A proline at the start of a short helix offers its nonpolar ring to any binder approaching this site, with leucines and glutamates lying on a helical stretch nearby. They belong to our target, a bacterial rhodanese domain-containing protein.

Here is the target: MAVRTISRDELKGRLDRGEEVVLVETLGPGYFEDAHLPGAINIPHTEVEELAPGLLPDKAAPIVVYCSNRACQNSPQAAKRLASLGYENVYDYEEGKQDWIEAGLPTESGLAA

Here is the starting minibinder, 75 residues long: ESEREIARRLWREYVEAIERASAEDLRRVFQEYLERVHASRLSPRVKRRLIQRGYSKLWEMENKHYGPDYDPVNQ

Here is the predicted structure of the unmutated complex.
Amino acid sequence: MAVRTISRDELKGRLDRGEEVVLVETLGPGYFEDAHLPGAINIPHTEVEELAPGLLPDKAAPIVVYCSNRACQNSPQAAKRLASLGYENVYDYEEGKQDWIEAGLPTESGLAA
Amino acid sequence: ESEREIARRLWREYVEAIERASAEDLRRVFQEYLERVHASRLSPRVKRRLIQRGYSKLWEMENKHYGPDYDPVNQ
Repeated sequence: MAVRTISRDELKGRLDRGEEVVLVETLGPGYFEDAHLPGAINIPHTEVEELAPGLLPDKAAPIVVYCSNRACQNSPQAAKRLASLGYENVYDYEEGKQDWIEAGLPTESGLAA
Repeated sequence: ESEREIARRLWREYVEAIERASAEDLRRVFQEYLERVHASRLSPRVKRRLIQRGYSKLWEMENKHYGPDYDPVNQ
């Protein structure tokens, strides 16, 4: 089953309008702590089954997964795993964190709030 | 007991347990912590924060630095 995708402009647009979107960085904690999209939580793709029930309690919520860039397989793998767990609205931001930063958009550092 | 007091107690007990654990027990200790967080009456927001912090602590205890970022072959 093909993974749905979302562009940077579409994602930024939703966030600017205050839409409820759960951002999930699928890289390891070190990369997350260094820089992540504002408001993101961290679920490395290998930990989806263990962490998602507690971190993503609403399976109908819009969820956007991302990792470093188009070459990164973490986010499409995480999206497939989330879908298998019954998450209904998962999107892959394929261009990833590199695209976000190169566009000059803000990031946060440290652990998720 | 307040929500803040519950969260601090769960976190303190977890940190004490995982810092004393052998390498082979690290994941078991983390799993027991997750079970306690899930069973608690904490709000979803506080549970998410505890789970996130707990996993970051486990990562540290397993001596994982930067985890795999991406690797077209292995990710």

The binder's second helix faces the target's Glu47, Glu50 and Leu51, while its third runs from the target's Leu55 across to that proline, Pro29. Every structure and binding change here comes from computation, and none has been measured. Each trial modifies the best design so far, the incumbent, and its substitutions are kept only if the variant ranks higher.

## Position 59

Is this binder improved by changing tryptophan 59 to tyrosine? It appears not; predicted binding stays about the same. Either ring, projecting from the third helix, rests on the target's Pro29. The pose shifts, and the binder's Tyr66 leaves the target's Gly30 and Tyr31 at no apparent net cost.

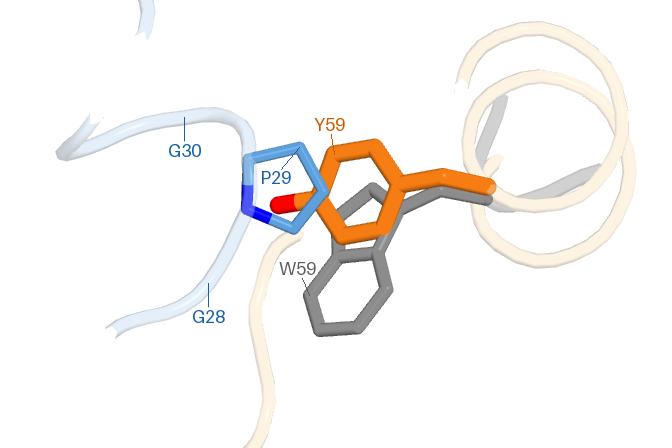
Tryptophan 59 to tyrosine beside the target's Pro29 and Gly30, with the old side chain gray, the new one orange and target residues blue. Each close-up shows one of several predicted models, with close polar atoms joined by dashes; only those that persist from model to model count as bonds in the text.

## Position 38

Is the histidine 38 to phenylalanine variant better, worse or the same as the incumbent? About the same, by prediction. On the second helix, histidine only grazes the target's Pro53 and Gly54. Phenylalanine settles against that glycine, but the binder shifts and gives up contacts near its tail, which may offset any gain.

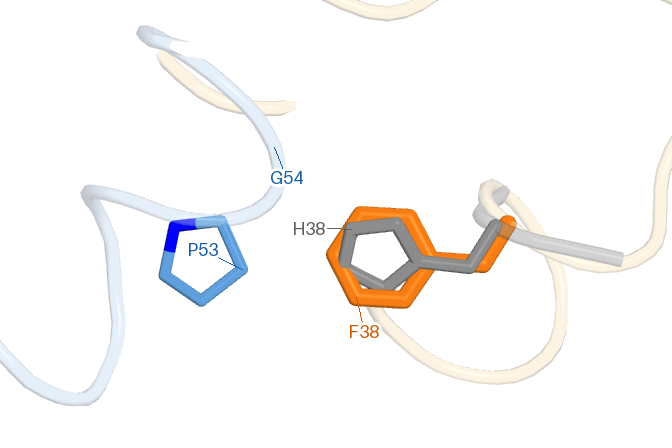
Histidine 38 to phenylalanine, with the target's Pro53 and Gly54.

## Positions 59 and 66

Is binding lost with tryptophan 59 to methionine and tyrosine 66 to tryptophan? Yes, predicted binding declines. The original third-helix rings cover the target's Pro29, Gly30 and Tyr31, and the variant cannot be placed reliably. The missing ring at 59 or the extra bulk at 66 could be responsible.

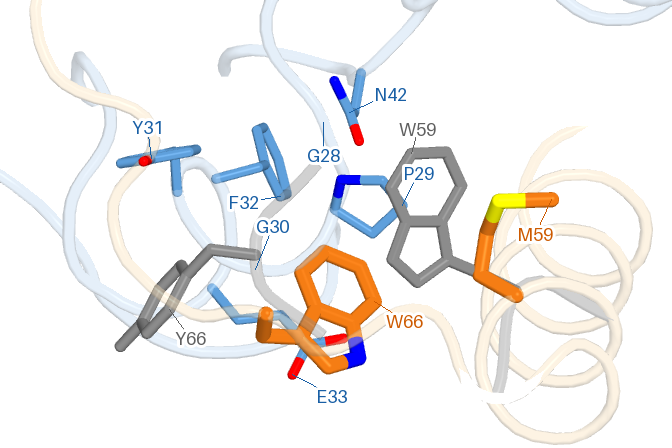
Tryptophan 59 to methionine and tyrosine 66 to tryptophan, overlaid on the incumbent's pose near the target's Pro29, Gly30 and Tyr31.

## Position 8

Is binding worse or better with arginine 8 to lysine? Neither; the prediction is essentially unchanged. This first-helix position makes no lasting contact with the target in either form, and the substitution preserves its positive charge.

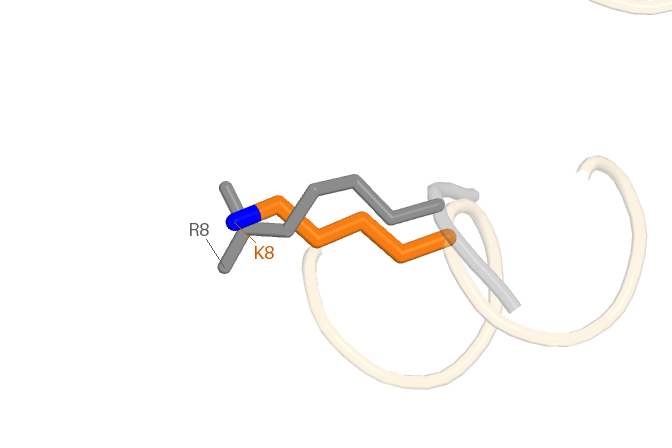
Arginine 8 to lysine, with no target residue close enough to draw.

## Positions 27 and 30

Would you say that arginine 27 to lysine, with phenylalanine 30 to proline, pushes affinity up or down? Down, as computed. In the incumbent's second helix, Arg27 forms salt bridges with the target's Glu47 and Glu50, and Phe30 leans on the target's Leu51. The variant has no dependable pose. Proline tends to break helices and lysine has a shorter reach than arginine, so either could contribute.

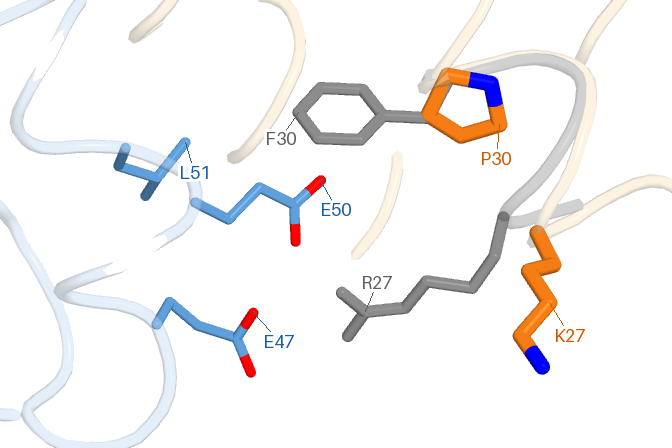
Arginine 27 to lysine and phenylalanine 30 to proline, with the target's Glu47, Glu50 and Leu51.

## Position 52

With glutamine 52 to leucine, is binding tightened or loosened? Seemingly neither, in the prediction. This third-helix glutamine hydrogen-bonds to the backbone of the target's Asn42 and touches its Ala112. Leucine cannot make that bond, but keeps the alanine contact and adds the target's Leu55, plausibly an even trade.

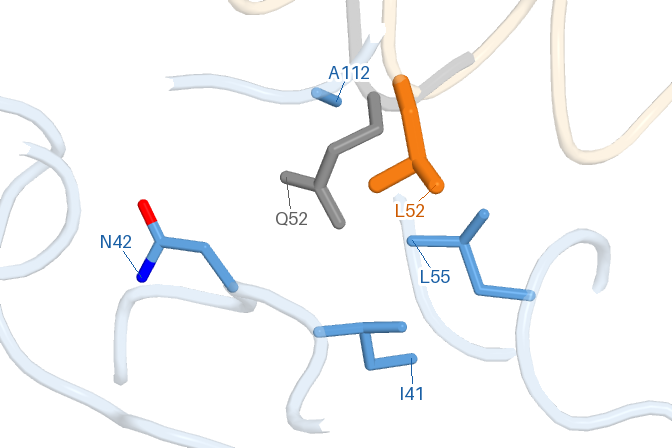
Glutamine 52 to leucine among the target's Ile41, Asn42, Leu55 and Ala112.

## Position 51

Is the binder improved by isoleucine 51 to alanine? It appears not; modelled binding worsens. Isoleucine reaches from the third helix to the target's Gly54 and Leu55. With alanine, no convincing pose emerges, probably because a lone methyl group leaves that nonpolar surface uncovered.

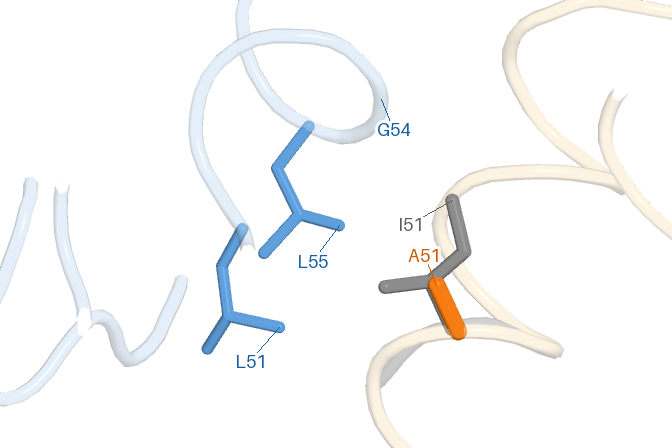
Isoleucine 51 to alanine, overlaid on the incumbent's pose by the target's Leu51, Gly54 and Leu55.

## Positions 31 and 59

Can you tell me whether glutamine 31 to arginine, with tryptophan 59 to tyrosine, is better, worse or the same? Better, by prediction, and both substitutions carry forward. Glutamine on the second helix only brushes the target's Glu50, whereas arginine lies against it and forms a salt bridge. Tyrosine keeps the contact with the target's Pro29 as the pose shifts. Since the tyrosine substitution alone makes little difference, the new charge pair is the likely source of the gain.

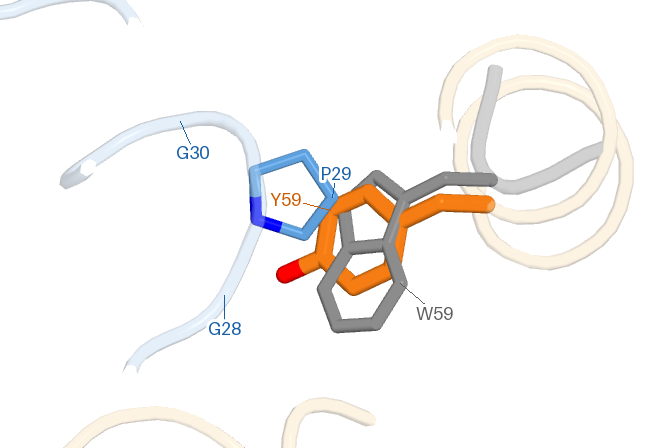
Tryptophan 59 to tyrosine, with the target's Gly28, Pro29 and Gly30.

## Position 38

Is binding lost with histidine 38 to methionine? No, the predicted gain is large, and this variant becomes the incumbent. Where histidine skims the target's Gly54, methionine lies against both it and Pro53. Its flexible, nonpolar chain may fit this patch better than a rigid ring, although phenylalanine was tried in a different background.

The pose also shifts. The binder's Arg48 and Ser56 now hydrogen-bond to the target backbone at Leu55 and Ala112, respectively, and its Arg53 meets the target's Ala113, while its Arg27 lets go of the target's Glu50. The benefit may therefore be spread across the interface.

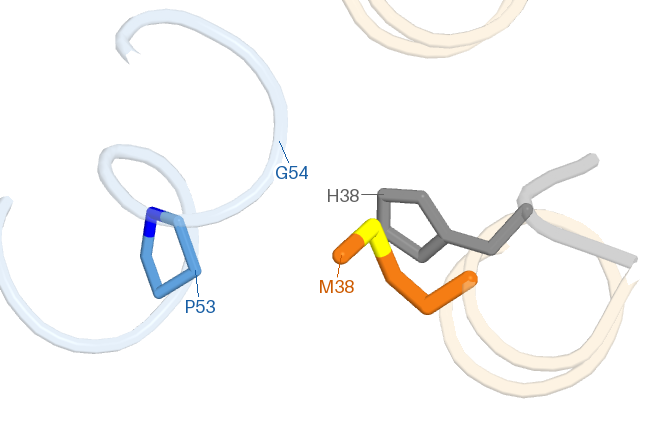
Histidine 38 to methionine beside the target's Pro53 and Gly54.

## Position 48

Is binding worse or better with arginine 48 to histidine? Far worse, as modelled. Local contacts do not explain it, since both third-helix residues touch the target's Leu55 and hydrogen-bond to its backbone. The binder does move, shedding contacts with the target's Leu111 and Ala113, so perhaps the shorter histidine keeps its bond at a cost elsewhere.

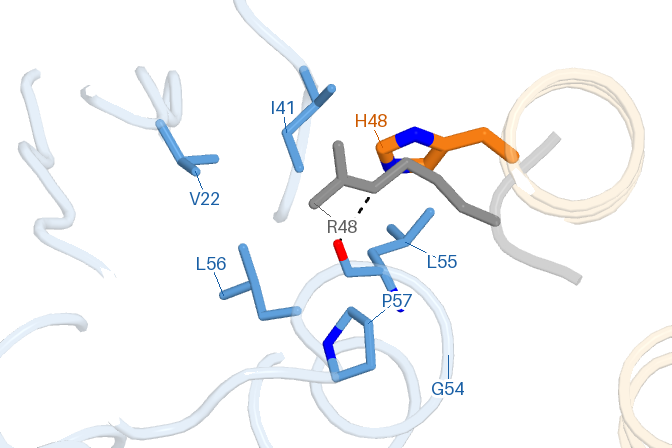
Arginine 48 to histidine near the target's Gly54, Leu55, Leu56 and Pro57.

## Position 38

In your opinion, does methionine 38 to threonine push affinity up or down? Down, says the prediction. Threonine, short and branched, has no steady hold on the target's Pro53 or Gly54. The pose shifts, and contacts with the target's Leu111 and Ala113 fall away too. Taken together, the variants here suggest a need for both reach and flexibility.

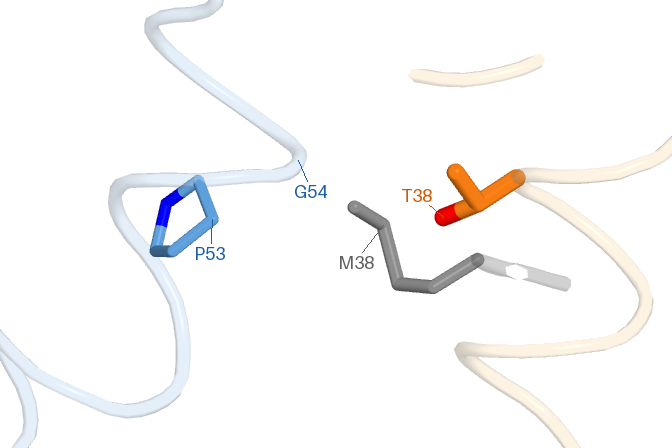
Methionine 38 to threonine, with the target's Pro53 and Gly54.

## Positions 53 and 59

With arginine 53 to phenylalanine and tyrosine 59 to phenylalanine, is binding tightened or loosened? Loosened, by the look of the prediction. On the third helix, residue 53 trades the target's Ala113 for its Leu111. Residue 59, stripped of its hydroxyl, keeps the target's Pro29 but loses its Gly30 and Leu111. The binder's Ser56 also loses its bond to the target backbone, and we cannot assign the decline to either substitution alone.

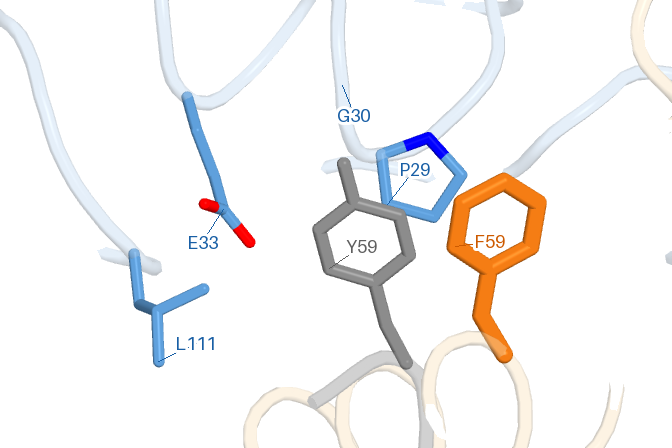
Tyrosine 59 to phenylalanine near the target's Pro29, Gly30, Glu33 and Leu111.

## Positions 53 and 72

Is the binder improved by arginine 53 to glutamate together with proline 72 to aspartate? It appears not; computed binding weakens. Arginine lies against the target's Ala113, while glutamate scarcely reaches its Leu111, and neighbouring third-helix contacts with that segment disappear. Position 72, in the binder's tail, has no stable partner before or after. Ala113 ends the modelled target chain, so an acid may be unwelcome there, though a change in tail flexibility could also matter.

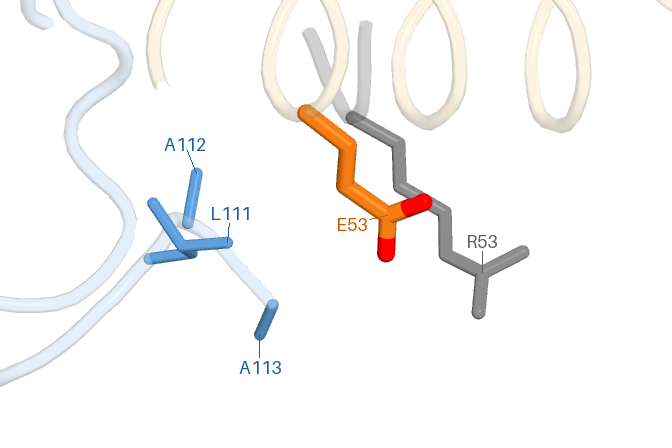
Arginine 53 to glutamate beside the target's Leu111, Ala112 and Ala113.

## Positions 30 and 75

Is a variant with phenylalanine 30 to methionine and glutamine 75 to histidine better, worse or the same? Much worse, by prediction. The incumbent sets Phe30 against the target's Leu51 and its last residue against the target's Cys72; the variant's placement is uncertain. Both trials that replace Phe30 fare badly, which suggests the ring matters, but neither changes it alone.

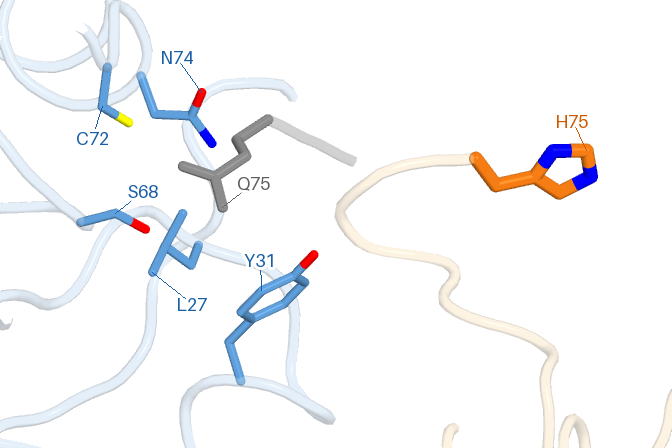
Glutamine 75 to histidine, overlaid on the incumbent's pose near the target's Tyr31, Cys72 and Asn74.

## Position 44

Is binding lost on changing the binder's proline 44 to asparagine? No, it is predicted to be preserved. Both residues touch the target's Pro57 from the beginning of the third helix. Both are also common where helices start, which may explain the tolerance.

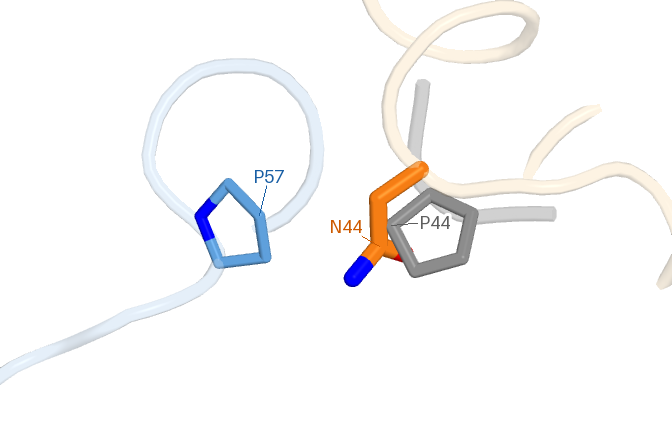
The binder's proline 44 to asparagine, beside the target's Pro57.

## Positions 34 and 55

Is binding worse or better with leucine 34 to phenylalanine and tyrosine 55 to tryptophan? Worse, as computed. On the second helix, residue 34 moves from the target's Glu50 to its Leu51 and Gly54. On the third, tryptophan keeps tyrosine's contacts with the target's Pro29, Pro44 and Leu51, adds Glu47 and hydrogen-bonds to Asn42. Meanwhile, the binder's Gln52 loses its bond to that asparagine's backbone. Two enlarged side chains may crowd the area around the target's Leu51, despite the new contacts.

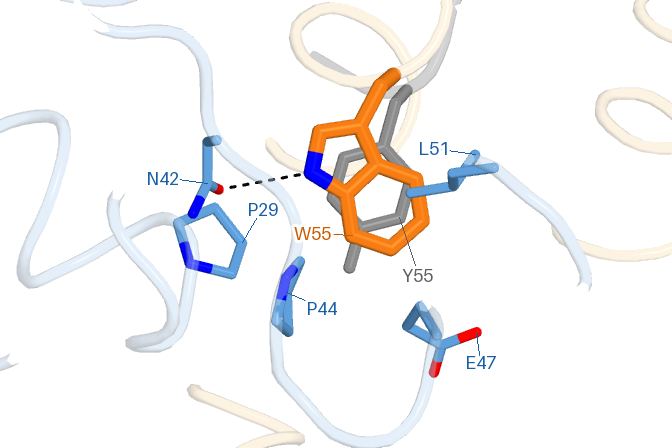
Tyrosine 55 to tryptophan among the target's Pro29, Asn42, Pro44, Glu47 and Leu51.

## Position 56

What do you think: does serine 56 to histidine push affinity up or down? Up, by a large predicted margin, and the substitution is kept. This third-helix serine touches the target's Leu111 and hydrogen-bonds to its Ala112 backbone. Histidine retains both interactions, nestles against the target's Pro29, Phe32 and Ala112, and hydrogen-bonds to its Asn42. A ring with polar nitrogens seems well suited to a space lined by both nonpolar groups and hydrogen-bonding partners.

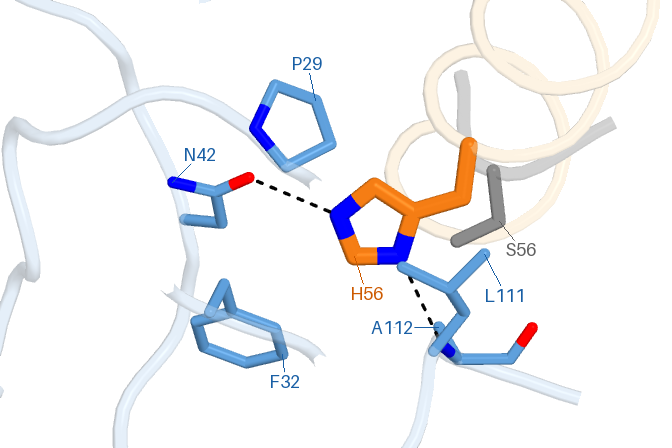
Serine 56 to histidine among the target's Pro29, Phe32, Asn42, Leu111 and Ala112.

## What does this target want?

The best design overall carries Arg31, Met38, His56 and Tyr59. It ranks far above the start in predicted binding, with a confidently modelled interface.

Here is its sequence: ESEREIARRLWREYVEAIERASAEDLRRVFREYLERVMASRLSPRVKRRLIQRGYHKLYEMENKHYGPDYDPVNQ

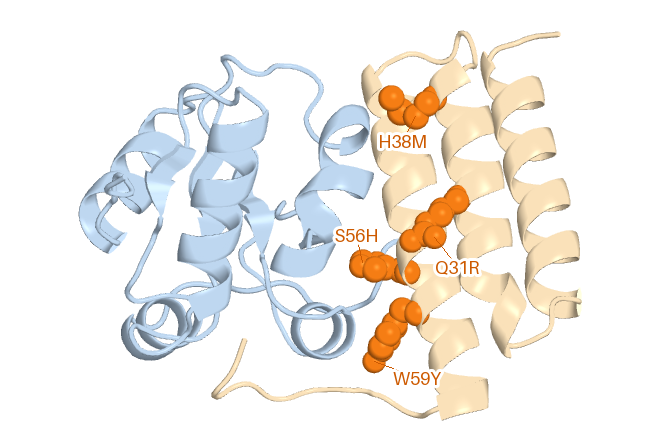
The whole final complex, with the target pale blue, the binder pale orange and side chains that differ from the start as orange spheres.

On the binder's second helix, the predictions favor arginines at 27 and 31 facing the target's acidic patch of Glu47 and Glu50, probably an aromatic ring at 30 over the target's Leu51, and a long, flexible, nonpolar side chain at 38 for the target's Pro53 and Gly54.

On the third helix, they favor arginine at 48 and a substantial hydrophobic residue at 51, both against the target's Leu55. Around the target's Pro29 they favor rings: tyrosine at 55, a hydrogen-bonding histidine at 56, and tyrosine at 59, where tryptophan does about as well in the starting design. Contact with the target's last three residues, including through the binder's Arg53, accompanies the highest-ranked designs. Binder positions 8, 44 and 52 tolerate the substitutions tried.

The predictions argue against alanine at 51, threonine at 38 and especially histidine at 48. Less firmly, because those substitutions come in pairs, they discourage replacing the binder's Phe30 or Arg53, removing the ring at 59, or enlarging 34 and 55 together.